# Editing a nanobody against a four-helix bundle protein

The target is a four-helix bundle protein from Lactobacillales.

Target sequence: MPIYPSKRNWLGSYRSAFNDFKPRLANIRLRIDDLAHQVNINKENPSYRCEPLREILGNHKMTLTKSLNYFEALSRNATEEVKITEEYRECLEFIRGIQLYLERVGLLSRIVNQMIESK

Starting nanobody, numbered sequentially along the chain: EVQLVESGGRLVRTGGSLRLSCAASGYIFQLYKMGWFRQAPGKEREVVAAISGSGRYTWYADSVKGRFTISRDNAKNTVYLQMNSLKPEDTAVYYCARLPFRGFSGIKASDVKYWGQGTQVTVSS

Modelled complex:
Amino acid sequence: MPIYPSKRNWLGSYRSAFNDFKPRLANIRLRIDDLAHQVNINKENPSYRCEPLREILGNHKMTLTKSLNYFEALSRNATEEVKITEEYRECLEFIRGIQLYLERVGLLSRIVNQMIESK
Amino acid sequence: EVQLVESGGRLVRTGGSLRLSCAASGYIFQLYKMGWFRQAPGKEREVVAAISGSGRYTWYADSVKGRFTISRDNAKNTVYLQMNSLKPEDTAVYYCARLPFRGFSGIKASDVKYWGQGTQVTVSS
């Protein structure tokens, strides 16, 4: 039988995870933005070496996936008392943001793979 | 250079329908969220709808939910806004925008760097 955390314990876990993951995800966002820009300006450059981007994007995907799994589990463990809080609404919005970053990493990875295969 | 060109705006009666198109060029289209904004005379430009790069995720302003549908065709580098059940308060210049990848809520015009020139939609009584 699962034991759901009290409101206080849920909020503590949420705030701790949010403070840990938010700056790391913001850094990933900036790196992905920079990579997207570099790929845009080099898409017809035969000398551009995009092979190292596979591993970089894979590492970002791993971090984003860990974050998503944690916050989705946290949202599933929320009682009705928690669900009326602003923190719960923030959590759902944060989950959606991580989903959007995962989508973009996936799209960028496909483009990078196509560039490698067309060489 | 990023270029966004809207088309399809015209005069339409209340209750009518209209489809706007936005042709994009100068970048890898599927990598970017796209949005439609509108600006009525004397008002601030406001977000109407947004769509993720793949088209999987969409967002709508409350004022248009159930009436407007955003979609995209990544093979044609085009984003669409289907507007149904049009009302006089929908009268505005509609702008296509490439959205920045910041913020997970509260899409604001001040965050947008790349705009189309706009297309006028007028809804008559």

All structures and effects on binding described here are computed, and none has been tested by experiment.

## CDR2 and the neighbouring loops

What happens when S54G removes a side chain from the binder's CDR2? The modelled interface improves, and this variant becomes the baseline, the design that further edits build on. Gly54 gives up serine's side-chain hydrogen bond to target Glu103 and its packing against Glu103 and Leu107, but keeps the backbone bond. Binder Arg56 adds another backbone bond to Glu103, suggesting that glycine lets the loop settle around the carboxylate.

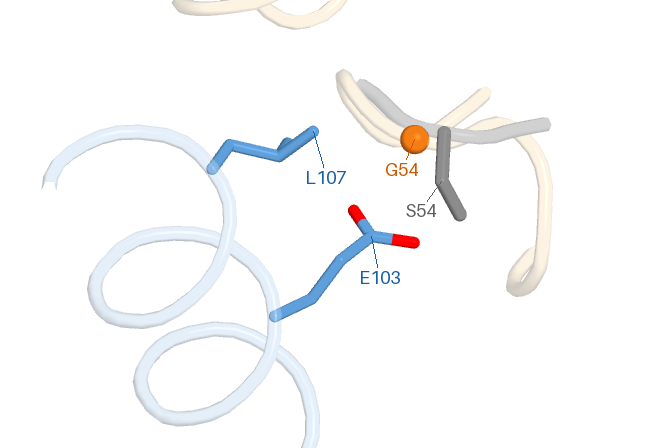
S54G beside target Glu103 and Leu107, with the old side chain gray, the new residue orange and target residues blue. Dashes in these pictures mark polar contacts in a single prediction; the discussion ignores those that don't recur across predictions.

How do Q30I, Y57F and R102W fare together? The modelled interface deteriorates, so the baseline stays. Binder Trp102 reaches target Arg29, but binder positions 30, 57 and 101 lose touch with target Leu107, Arg96 and Ala36, respectively. No single edit can be blamed.

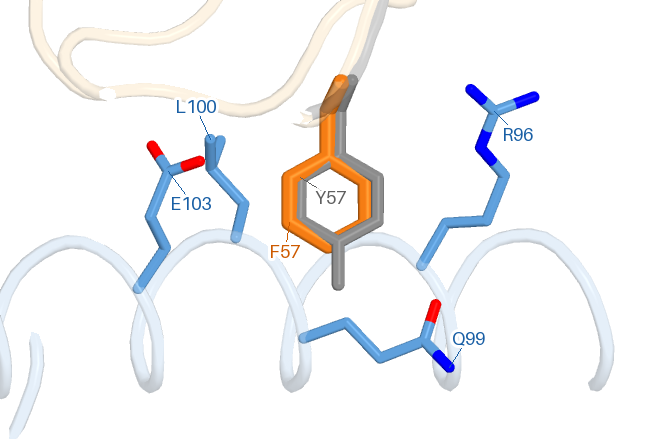
Y57F with target Arg96, Gln99, Leu100 and Glu103.

What does Q30I do alone? It also makes the modelled interface deteriorate. Isoleucine lies against target Leu107 and Ile111 just as glutamine does, so the contacts do not explain the result.

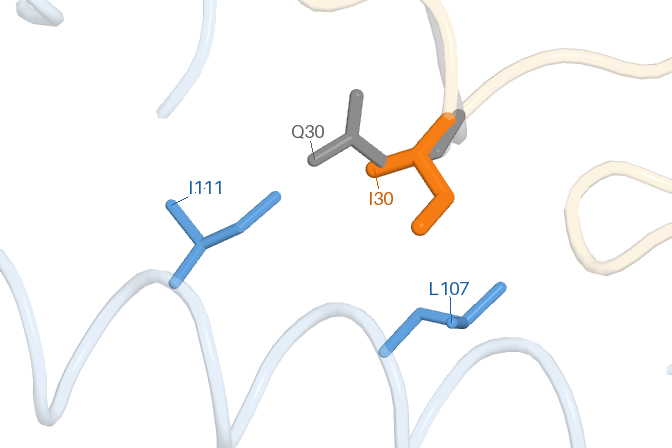
Q30I next to target Leu107 and Ile111.

## The aromatic residues of CDR1 and CDR3

What follows when Y32Q trades a ring for an amide? The modelled interface deteriorates sharply. Binder Tyr32 rests against target Asn40, whereas glutamine only grazes target Arg104. Binder Phe101 also shifts from target Asp33 and Ala36 to Leu100 and Tyr101, so the tyrosine may help position more than its own loop.

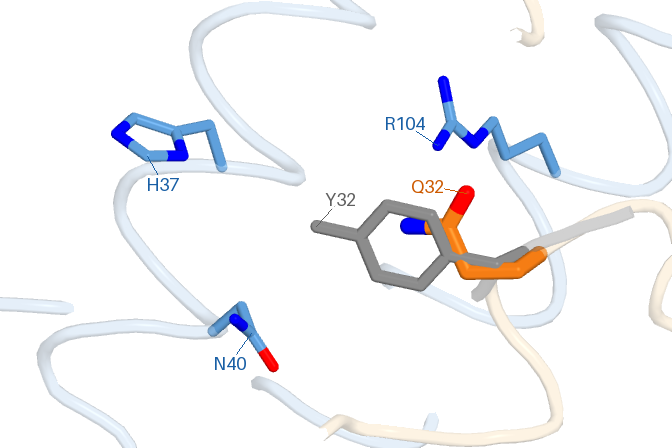
Y32Q among target His37, Asn40 and Arg104.

Does F101L in CDR3 make a difference? The modelled interface is essentially unchanged, and the baseline keeps Phe101. Leucine still meets target Arg104 while losing Asp33 and Ala36, which suggests those two contacts contribute little here.

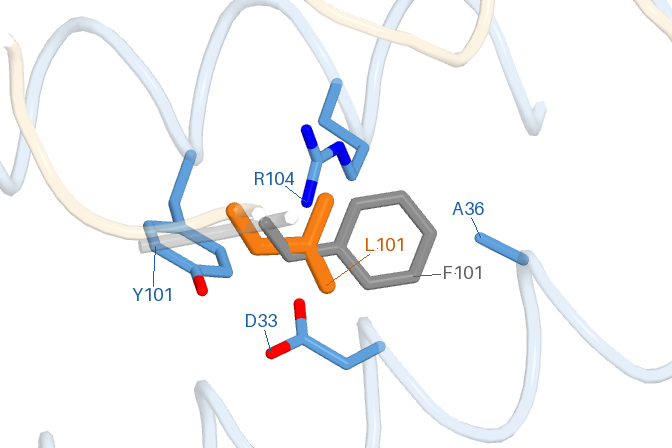
F101L with target Asp33, Ala36, Tyr101 and Arg104.

And if Y32A leaves only a methyl group? The result is a large deterioration of the modelled interface. Alanine finds no lasting partner, and binder Phe101 again leaves target Asp33 and Ala36. Both replacements at position 32 point to a need for tyrosine's fit against target Asn40.

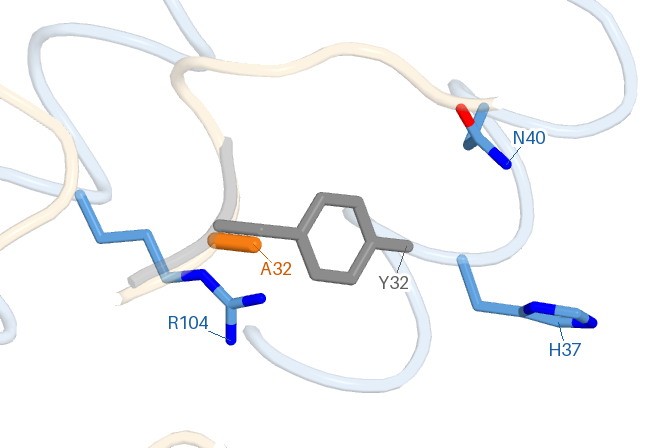
Y32A among target His37, Asn40 and Arg104.

## Around target Leu100, Glu103 and Arg104

What comes of combining Q30I, K33F and Y57F? The modelled interface improves, and all three edits enter the baseline. Binder Lys33 only brushes target Arg104, while Phe33 sits against both Arg104 and Leu100. Ile30 keeps the same partners, and Phe57 loses target Arg96. Replacing a positive charge near an arginine with a ring plausibly helps, though no variant isolates K33F.

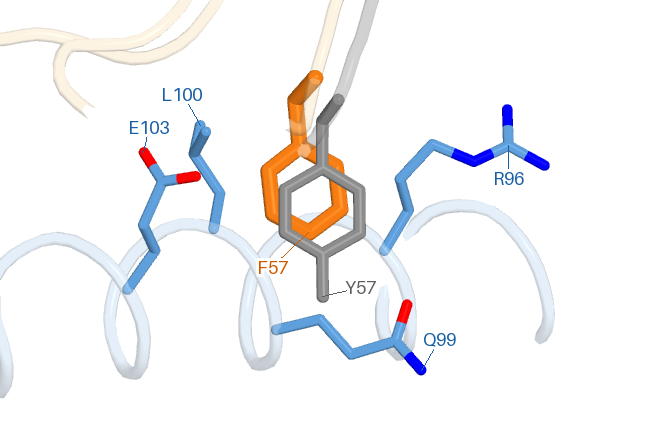
Y57F beside target Arg96, Gln99, Leu100 and Glu103.

Where do F33S, G54S and F57Y take this baseline? Together they make the modelled interface deteriorate. Ser54 regains its side-chain bond to target Glu103 and Tyr57 its contact with target Arg96, but Ser33 loses the packing on target Leu100 and Arg104. Binder Arg56 also lets go of Glu103. These losses may outweigh the gains, but the edits' effects cannot be separated.

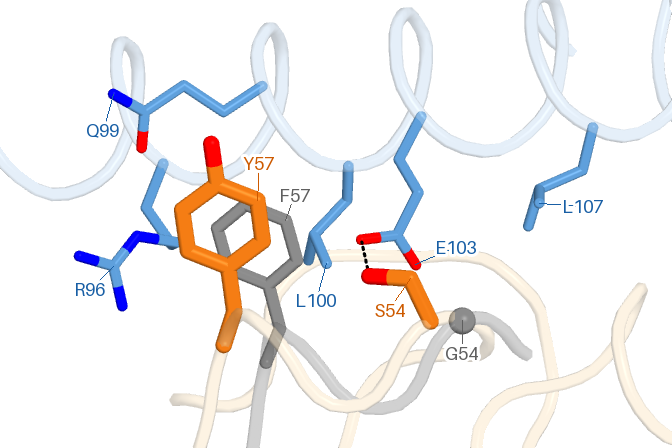
F57Y and G54S with target Arg96, Gln99, Leu100, Glu103 and Leu107.

How does CDR2 respond to G53N? The modelled interface deteriorates. Binder Gly53 skims target Glu103 and Leu107, while asparagine presses against Arg104 and Leu107. The added contact does not account for the outcome; perhaps the turn prefers backbone angles that glycine adopts more easily.

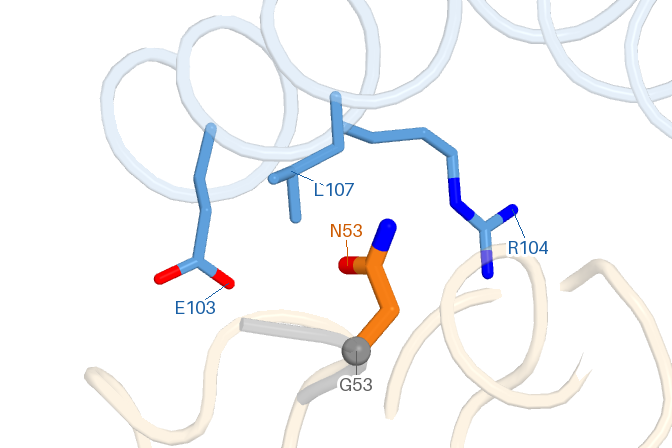
G53N near target Glu103, Arg104 and Leu107.

What if F57I puts a branched side chain in place of the ring? This too brings a deterioration in the modelled interface. Isoleucine keeps target Gln99 and Leu100 and reaches Arg96, but no longer lies against Glu103. Although binder Gly53 gains a backbone bond to that glutamate, a flat phenyl ring may fit alongside it better.

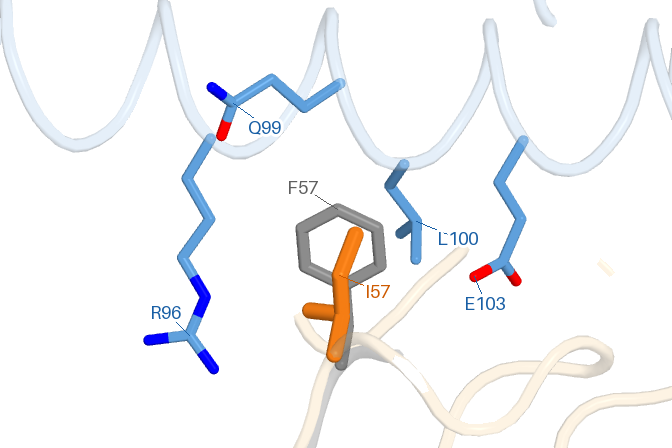
F57I against target Arg96, Gln99, Leu100 and Glu103.

What is the joint effect of G53A, G55A and R102F? The modelled interface deteriorates markedly. Ala53 makes a backbone bond to target Glu103, and position 55 stays at that residue's fringe. Phe102 exchanges arginine's glancing contacts for packing on target Leu100, while binder Phe33 loses target Arg104. Removing two glycines could strain CDR2, but the CDR3 edit may share responsibility.

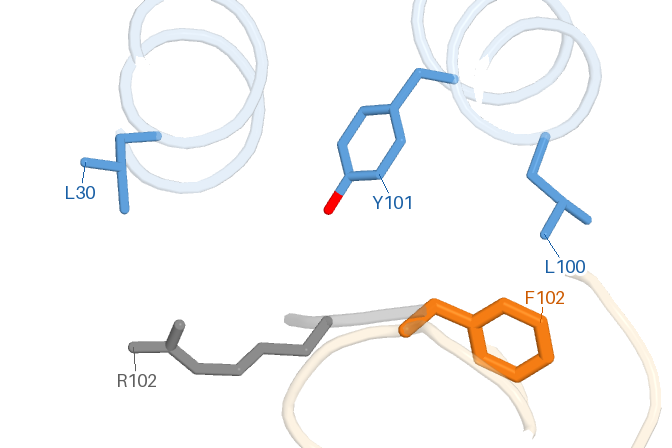
R102F with target Leu30, Leu100 and Tyr101.

How does S52V, a swap from polar to nonpolar, turn out? A steep deterioration of the modelled interface follows. Valine touches target Leu100 but has no hydroxyl to replace serine's hydrogen bond to target Glu103. Binder Arg56 and Phe57 lose their hold on that glutamate too, so Ser52 appears to organize the surrounding contacts.

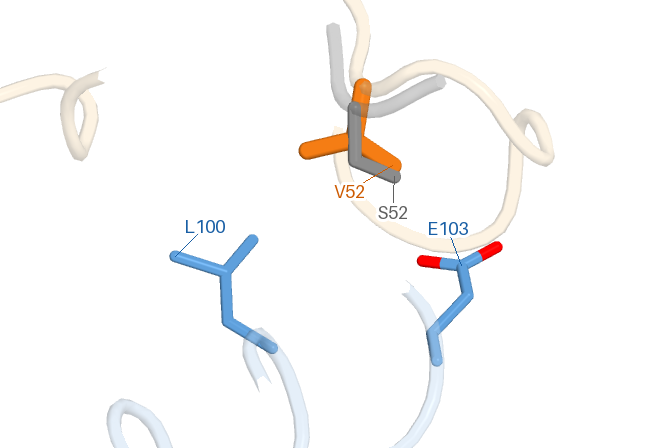
S52V beside target Leu100 and Glu103.

What does a larger ring bring in F57W? The modelled interface deteriorates greatly. Tryptophan meets target Gln99, Leu100 and Glu103 as phenylalanine does, leaving the drop unexplained by contacts. Its bulk may simply be hard to accommodate.

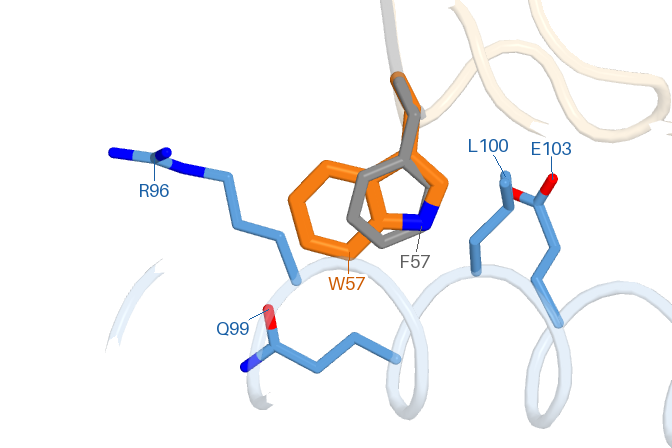
F57W with target Arg96, Gln99, Leu100 and Glu103.

## The edges of the interface in CDR1 and CDR3

What happens when G26E adds a negative charge to CDR1? The modelled interface deteriorates severely. Glycine lightly touches target Lys43, and glutamate manages only faint contact with Lys43 and Asn40. Farther away, binder Phe33 loses target Arg104 and binder Phe104 loses target Leu100, hinting at a shift in how the nanobody sits.

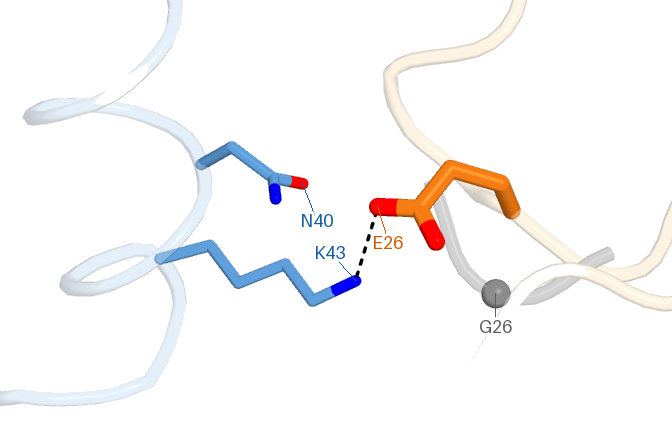
G26E near target Asn40 and Lys43, with the old binder laid onto the new pose.

How does R102W fare by itself? It improves the modelled interface and joins the baseline. Arginine only brushes target Leu30, Asp33, Tyr101 and Arg104. Tryptophan settles against target Leu100 and Tyr101, and forms backbone hydrogen bonds with Arg29 and Tyr101. Binder Phe33, Gly53 and Pro100 also gain contacts, though binder Phe104 leaves Leu100.

The broad indole probably anchors CDR3 better than a flexible, charged chain. In the earlier combination containing R102W, it reached only target Arg29, so its fit seems to depend on its neighbours, possibly binder Phe33.

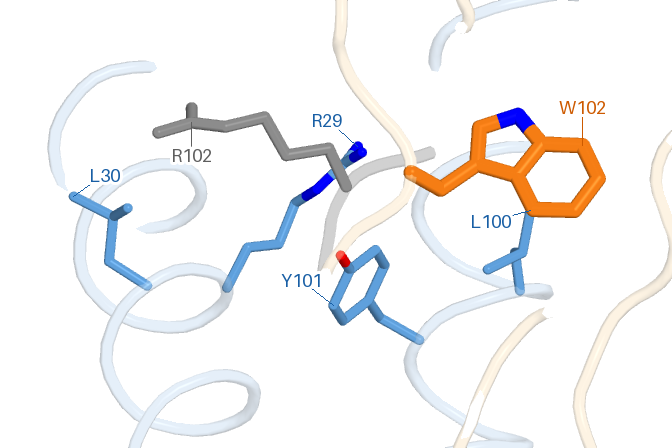
R102W among target Arg29, Leu30, Leu100 and Tyr101.

And when W102F makes that ring smaller? The modelled interface deteriorates, so Trp102 stays. Phenylalanine merely grazes target Arg29, and the contacts just gained by binder Phe33, Gly53 and Pro100 disappear. Aromatic character alone seems insufficient here.

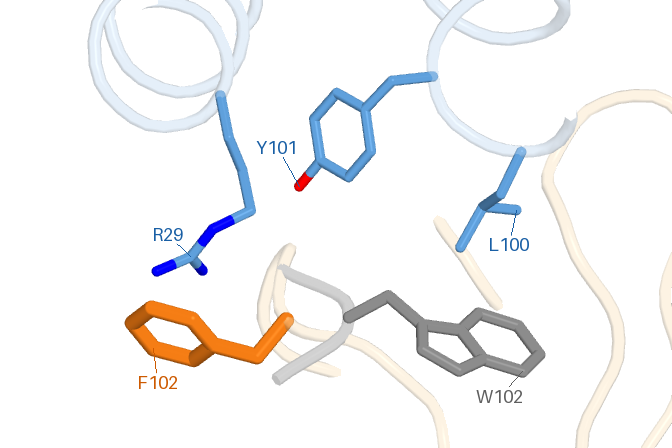
W102F with target Arg29, Leu100 and Tyr101.

## The whole interface

The best design carries Q30I, K33F, S54G, Y57F and R102W. Its modelled interface is greatly improved over the start and is predicted with confidence.

Final nanobody: EVQLVESGGRLVRTGGSLRLSCAASGYIFILYFMGWFRQAPGKEREVVAAISGGGRFTWYADSVKGRFTISRDNAKNTVYLQMNSLKPEDTAVYYCARLPFWGFSGIKASDVKYWGQGTQVTVSS

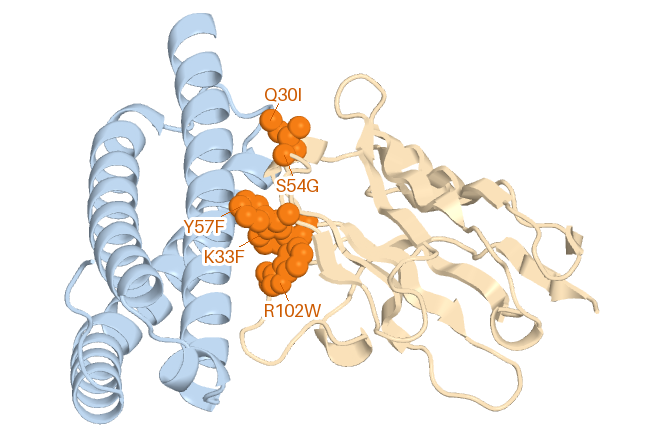
The final complex, with the target pale blue, the binder pale orange and side chains that differ from the start as orange spheres.

In CDR2, the predictions favor a compact turn that surrounds target Glu103 with hydrogen bonds, using a hydroxyl at binder position 52 and glycines at 53 and 54. Beside it, phenylalanine at 57 suits target Gln99, Leu100 and Glu103 better than isoleucine or tryptophan does.

In the other loops, they favor large aromatic side chains: binder Tyr32 against target Asn40, Trp102 against target Leu100 and Tyr101, and probably Phe33 against target Leu100 and Arg104. Binder Ile28 and Leu31 cover the nonpolar patch around target Ile111, though no variant tests them. Position 101 tolerates leucine, and Ile30 shows no benefit of its own.

The predictions argue against shrinking binder Tyr32 or Trp102, putting valine at 52 or glutamate at 26, and adding bulk to the CDR2 turn.